The starting design is a 69-residue minibinder that lays its sixth strand alongside a strand of its target, a putative pterin-4-alpha-carbinolamine dehydratase from Planctomycetota.

Target sequence: MAKKPTRPAAGSGPSKAAAAPSAPTSAGGNHAPVISDAEIETRLTTMPEWGHVGEALQRTFIFPDFVKAMTFVDRVAEEAEKAQHHPDILIRYNKVTMTLSTHDSGGITQKDFDLAQAMDRLA

Starting design: GFEITQLDDTTSRVTYKGKSPLIEFTLRTRNPKYPIELSVENGFIKIEAGKRKYTYSMKAPKNRTIDVQ

Predicted complex (target, then binder):
Amino acid sequence: MAKKPTRPAAGSGPSKAAAAPSAPTSAGGNHAPVISDAEIETRLTTMPEWGHVGEALQRTFIFPDFVKAMTFVDRVAEEAEKAQHHPDILIRYNKVTMTLSTHDSGGITQKDFDLAQAMDRLA
Amino acid sequence: GFEITQLDDTTSRVTYKGKSPLIEFTLRTRNPKYPIELSVENGFIKIEAGKRKYTYSMKAPKNRTIDVQ
């Protein structure tokens, strides 16, 4: 089942007093916190070539030829391994579409933004 | 508002004129059977194609290509 968060962190369903603040949680689970749609939009203003597509960040990079596109993909692969976080990569000749989400968290996390920024530097 | 010029069966040129800066981009669809809805909200271009939603900042470089499903 594709996982959209079914509850905001605050005030829904289980509205217990023990409901944590809406701040990102780092220590309580094994997954990076999902970033809200509002915060995603704020960050997109500084990364305008990226779009919010479904529950992912997406950008298409265009290169002069296939060899340069594949060189970029190889550089991204090195960054993804270092980060232990990997994109979906679609290659159509000289165009590379990178799609980033954090499947284990069910949304977009700081890991996705970090790798997107690395890709922008490598391009 | 939006002005759309179809370039071929899968590709259109989109220009937005309004109070925002002029924005121009190429919209490409891999699945042309879905209608595409365009709007501008709070400095963002919103695109709906079928069940998929796309949000892009209007600060993006001009003349980019946006691929939709």

All structures and binding changes described here are computational predictions, not observations.

Binder Lys53 and Thr55 pair with target Gly54 and His52 through backbone hydrogen bonds. Binder Arg52 and Tyr54 rest against target Val53, and binder Tyr56 against target Trp50 and Gly51. From the binder's fifth strand, Phe44 covers Glu41 and Thr45 of a target helix, and Lys46 forms a salt bridge with that glutamate.

Binder Ser57, Ala60, Pro61 and Arg64 meet the target loop at Pro48 and Glu49, while binder Lys59 reaches target Thr45. Binder Arg28 and Arg30 lie near the target's Lys95 and Arg92, respectively.

## Variant 1: p.Phe44Asp/p.Tyr54Leu

With p.Phe44Asp/p.Tyr54Leu, the binder's predicted affinity for the target falls. The swaps remove the rings resting on the target helix and on target Val53, and the variant cannot be placed reliably. Aspartate may be repelled by target Glu41, but the effects of the two swaps cannot be separated. The starting design remains the incumbent, meaning the best design so far.

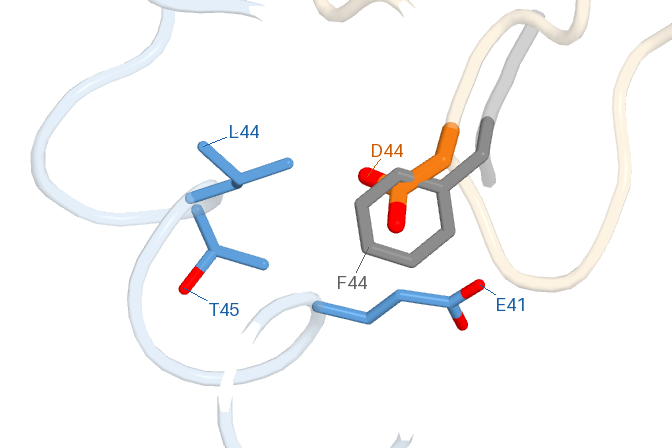
Binder p.Phe44Asp is overlaid on the earlier pose, with the old side chain gray, the new one orange, and target Glu41, Leu44 and Thr45 blue. Throughout, dashed lines are the polar contacts of just the one model drawn; the text follows the consensus of the predictions, so the two can differ.

## Variant 2: p.Arg28Asn

What p.Arg28Asn does to predicted binding is leave it about as it is. Arg28, on the binder's third strand, sits near the like charge of target Lys95, whereas asparagine makes no lasting contact. Any repulsion relieved is probably small, and the swap is not kept.

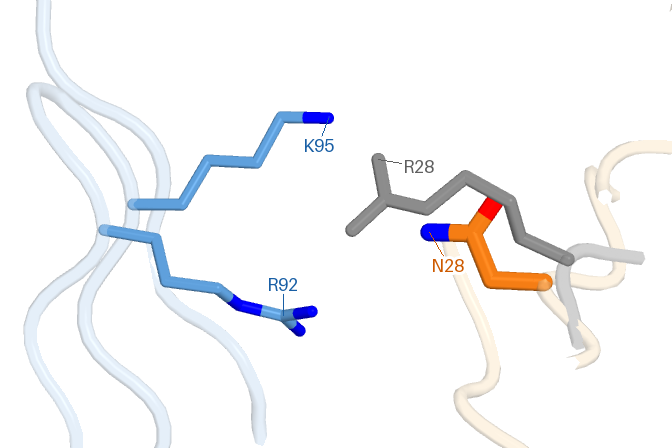
Binder p.Arg28Asn is shown with target Arg92 and Lys95.

## Variant 3: p.Phe44Arg

Carrying p.Phe44Arg, the modelled complex appears less stable than the incumbent's. Arginine could in principle pair with target Glu41, yet no dependable binding arrangement emerges. The helix surface at target Glu41 and Thr45 seems to suit a flat, nonpolar ring better than a flexible charged group. The binder keeps Phe44.

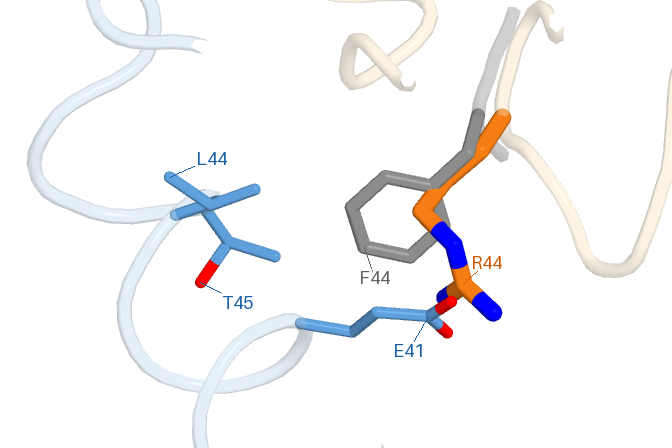
Binder p.Phe44Arg is overlaid on the earlier pose beside target Glu41, Leu44 and Thr45.

## Variant 4: p.Glu48Lys/p.Arg52Ile

With p.Glu48Lys/p.Arg52Ile in place, the binder is predicted to bind far better. Binder position 48, on the fifth strand, has no persistent target contact before or after. Binder Arg52 lies against target Val53, while isoleucine only grazes Val53 and Gly54.

These contacts do not explain the gain. Isoleucine favors strands and may steady the pairing edge, and the charge reversal may suit the acidic residues of the site, but neither swap is tested alone. The variant becomes the incumbent.

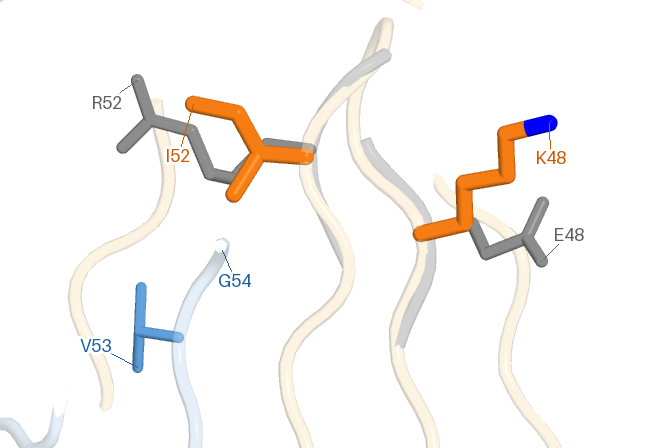
Binder p.Glu48Lys/p.Arg52Ile is shown with target Val53 and Gly54, the old binder overlaid on the new pose.

## Variant 5: p.Thr5Ile

The swap p.Thr5Ile gives essentially no change in predicted binding. Neither threonine nor isoleucine engages the target from this position on the binder's first strand, so the added nonpolar surface presumably finds no partner. The incumbent stands.

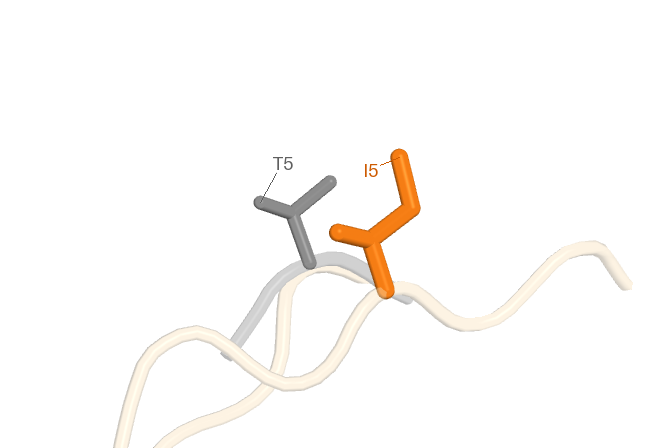
Binder p.Thr5Ile is shown with no target residue close enough to draw.

## Variant 6: p.Tyr34Gln

With p.Tyr34Gln, the computed affinity rises. A flexible amide replaces an aromatic ring in a binder loop, and neither holds a contact with the target. The benefit may be indirect, perhaps through the loop's conformation. The swap is carried forward.

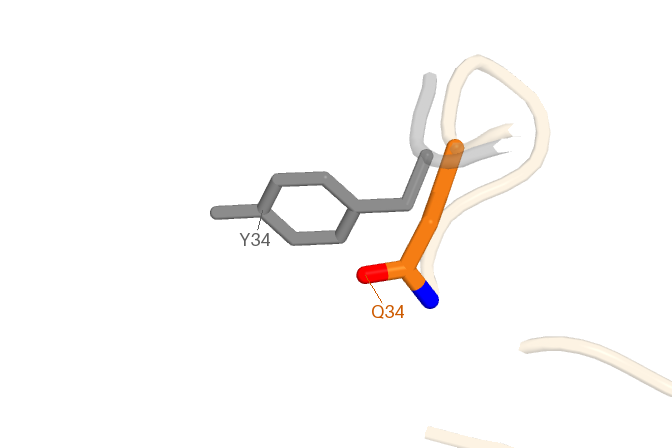
Binder p.Tyr34Gln appears without target residues, none being near enough to draw.

## Variant 7: p.Arg30Asp/p.Phe44Arg

The predicted effect of p.Arg30Asp/p.Phe44Arg is to weaken binding greatly. Aspartate in the binder loop could turn repulsion from target Arg92 into attraction, but the variant has no reliable placement to show this. It also loses the ring on target Glu41 and Thr45. Since p.Phe44Arg alone is unfavorable in the starting design, it probably contributes, while the aspartate's share is unknown. Neither swap is kept.

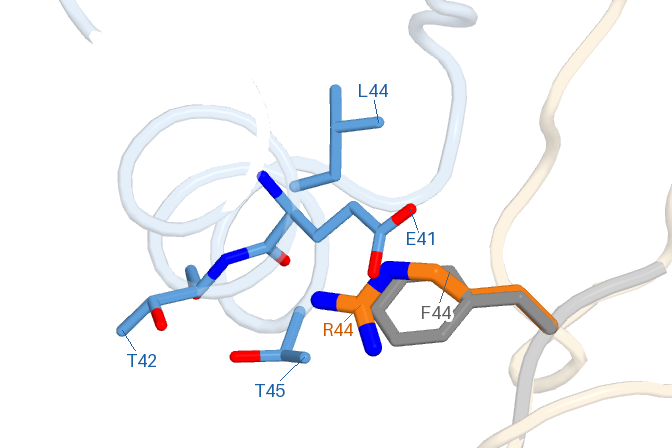
Binder p.Phe44Arg is overlaid on the earlier pose with target Glu41, Thr42, Leu44 and Thr45.

## Variant 8: p.Phe44Gly

Carrying p.Phe44Gly, the modelled complex appears far less stable than the incumbent's. Glycine leaves no side chain to cover target Glu41 and Thr45 and may loosen the binder's fifth strand, and the binding arrangement becomes uncertain. Because an uncharged replacement also fares poorly, loss of the ring's packing is the likeliest common cause at this position. The incumbent is retained.

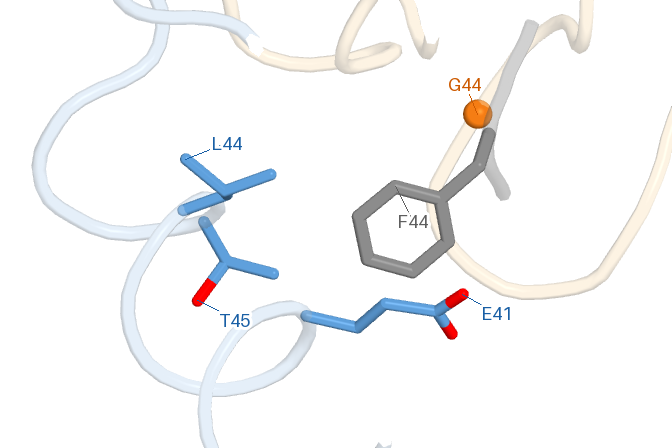
Binder p.Phe44Gly is overlaid on the earlier pose beside target Glu41, Leu44 and Thr45.

## Variant 9: p.Ala60Gly

With p.Ala60Gly in place, the binder is expected to bind better. This binder loop position only brushes target Pro48, both in the incumbent and as glycine. Elsewhere, binder Arg30 is no longer close to target Arg92, binder Tyr56 leaves target Trp50, and binder Arg64 loses a hydrogen bond to the backbone of target Glu49.

Glycine's backbone freedom may let the loop relax, although these mixed changes offer no clear explanation. The variant becomes the incumbent.

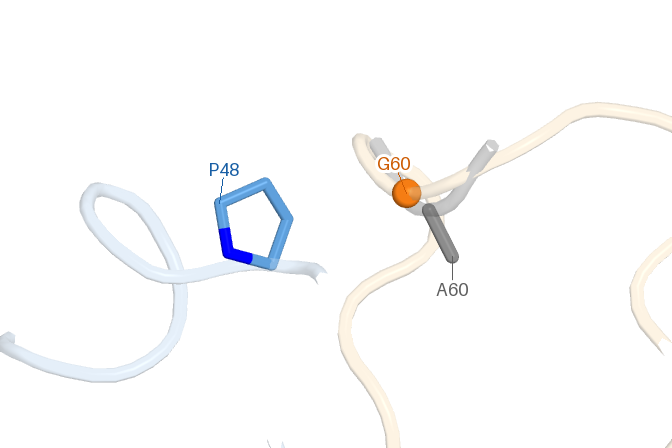
Binder p.Ala60Gly is shown with target Pro48.

## Variant 10: p.Lys53Glu/p.Ser57Glu

The pair p.Lys53Glu/p.Ser57Glu yields a far worse predicted binder. In the incumbent, Lys53 pairs with target Gly54 and Ser57 sits against target Pro48, whereas the variant's position is unresolved. Glutamate can make the same backbone bond as lysine, so the cause may be added negative charge near an acidic site, or crowding where the small serine sits. Both swaps are dropped.

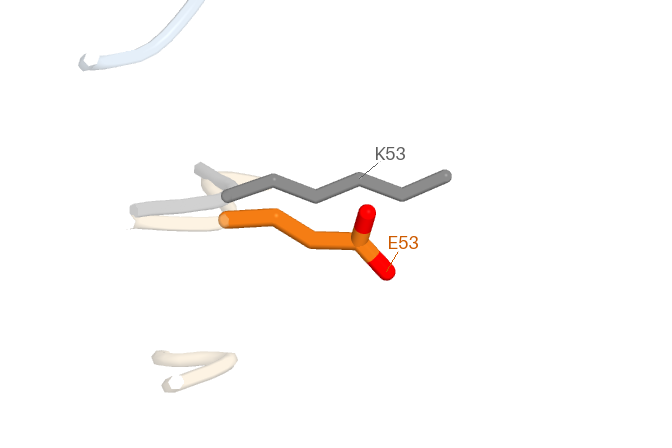
Binder p.Lys53Glu is overlaid on the earlier pose, with no target residue close enough to draw.

## Variant 11: p.Asp8Ser

With p.Asp8Ser, predicted affinity stays about where it was. The swap removes a negative charge from the binder's first strand, where neither residue keeps contact with the target. That charge seems to matter little, and the incumbent is unchanged.

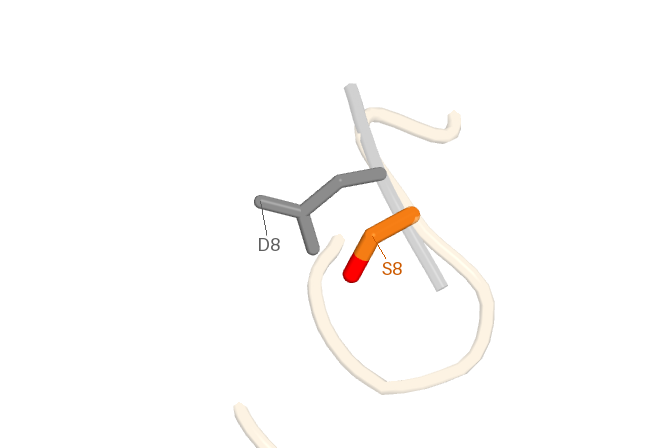
Binder p.Asp8Ser is shown with no target residue within drawing range.

## Variant 12: p.Thr5Ile

Applied to the current incumbent, p.Thr5Ile leaves computed binding much as it is. The binder shifts on the target this time, but its position 5 still makes no regular contact with either side chain. The swap is again left out.

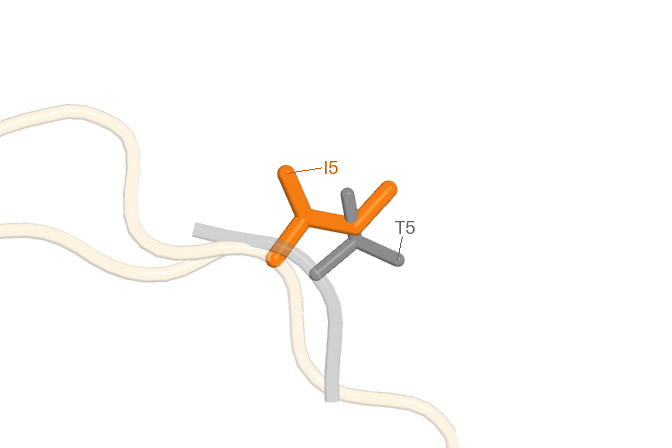
Binder p.Thr5Ile appears alone, as no target residue lies near enough to draw.

## Variant 13: p.Pro61Phe

Carrying p.Pro61Phe, the modelled complex appears more stable than the incumbent's. Proline in this binder loop rests on target Glu49, while phenylalanine only skims target Pro48 and the binder repositions. Binder Tyr56 regains target Trp50, and binder Ser57 moves from target Pro48 to Leu44. Binder Lys59 eases off target Thr45, and binder Arg30 again approaches target Arg92.

The gain plausibly comes from this reseating, once proline's backbone constraint is lifted, more than from the new ring's own contact. The swap is carried forward.

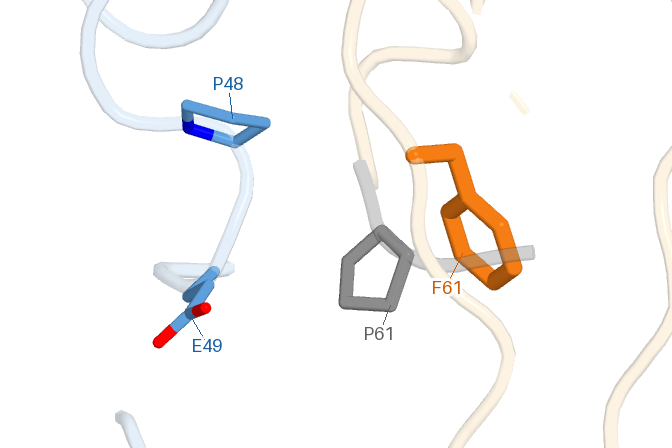
Binder p.Pro61Phe is shown with target Pro48 and Glu49.

## Variant 14: p.Tyr54Val/p.Lys59Thr

With p.Tyr54Val/p.Lys59Thr in place, the binder is predicted to bind far worse. Valine still meets target Val53 but offers less surface than tyrosine. Binder Lys59 lightly contacts target Thr45 and Pro48, and threonine keeps only the latter. The binder also shifts, moving its Arg28 from target Lys95 toward Arg92 and its Arg30 away from Arg92. Loss of the ring may matter, but neither swap is isolated, and neither is kept.

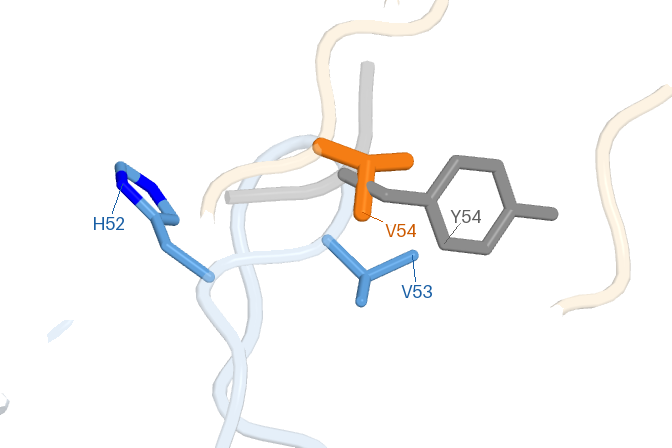
Binder p.Tyr54Val is shown with target His52 and Val53.

## Variant 15: p.Lys59Asp/p.Arg64Gln

The pair p.Lys59Asp/p.Arg64Gln makes for a far worse binder in the prediction. In the incumbent, Lys59 grazes target Thr45 and Pro48, and Arg64 hydrogen-bonds to the backbone of both target Pro48 and Glu49. The variant cannot be positioned with confidence. Glutamine may be too short to keep those bonds, and a more negative loop may be repelled by target Glu49. The incumbent stands.

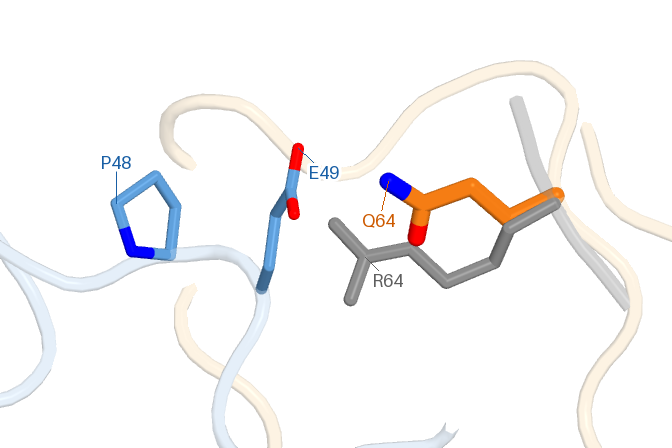
Binder p.Arg64Gln is overlaid on the earlier pose with target Pro48 and Glu49.

## Variant 16: p.Arg64Phe

With p.Arg64Phe, predicted affinity falls sharply. The phenylalanine side chain cannot donate hydrogen bonds, so the bonds to the backbone of target Pro48 and Glu49 give way to a glancing contact with Pro48, and the binder moves. This single swap suggests that arginine anchors the binder loop, and Arg64 is retained.

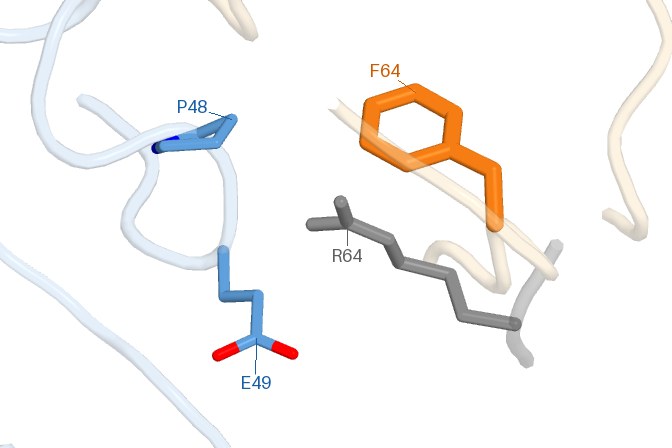
Binder p.Arg64Phe is shown with target Pro48 and Glu49.

## Variant 17: p.Tyr54Arg

What p.Tyr54Arg does to modelled binding is weaken it greatly. Arginine still lies against target Val53, but the binder shifts, its Tyr56 loses target Trp50, and its Arg28 leaves target Lys95. Contact with Val53 alone thus seems insufficient, and the tyrosine ring may set how the whole strand sits. That reading also fits the paired variants with leucine or valine here. The swap is not kept.

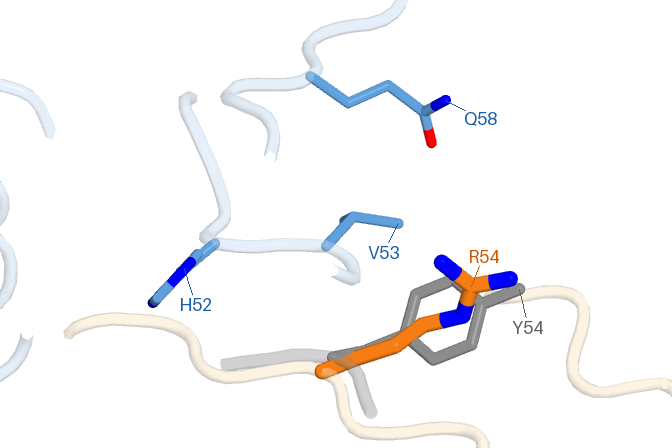
Binder p.Tyr54Arg is shown with target His52, Val53 and Gln58.

## The resulting design and the target's preferences

The best design overall is variant 13, which carries p.Tyr34Gln/p.Glu48Lys/p.Arg52Ile/p.Ala60Gly/p.Pro61Phe. It is predicted to bind far better than the start, with a confidently modelled interface.

Final design: GFEITQLDDTTSRVTYKGKSPLIEFTLRTRNPKQPIELSVENGFIKIKAGKIKYTYSMKGFKNRTIDVQ

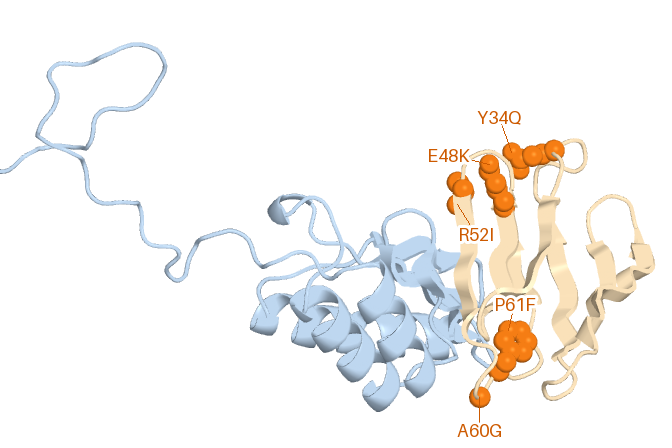
The whole final complex is shown with the target pale blue, the binder pale orange, and side chains that differ from the start as orange spheres.

The predictions favor a binder strand whose positions 53 and 55 pair with the backbone of target Gly54 and His52. Three binder side chains have the clearest support: aromatic Phe44 on the target helix, aromatic Tyr54 on target Val53, and Arg64, a long hydrogen-bond donor reaching the backbone of target Pro48 and Glu49. Binder Lys46 at target Glu41, Tyr56 at target Trp50 and Gly51, and the small Ser57 at target Leu44 complete the interface, though none is tested alone.

Around this core, the predictions favor binder Gln34, Gly60 and Phe61, and Lys48 together with Ile52, all of which make little or no direct contact. They show no benefit from removing the binder's charge at position 28 or from the first-strand swaps tried. They disfavor replacing the rings at binder positions 44 and 54 with small or charged side chains, and giving up Arg64. On the weaker evidence of paired swaps, they also argue against acidic residues at binder positions 53, 57 and 59.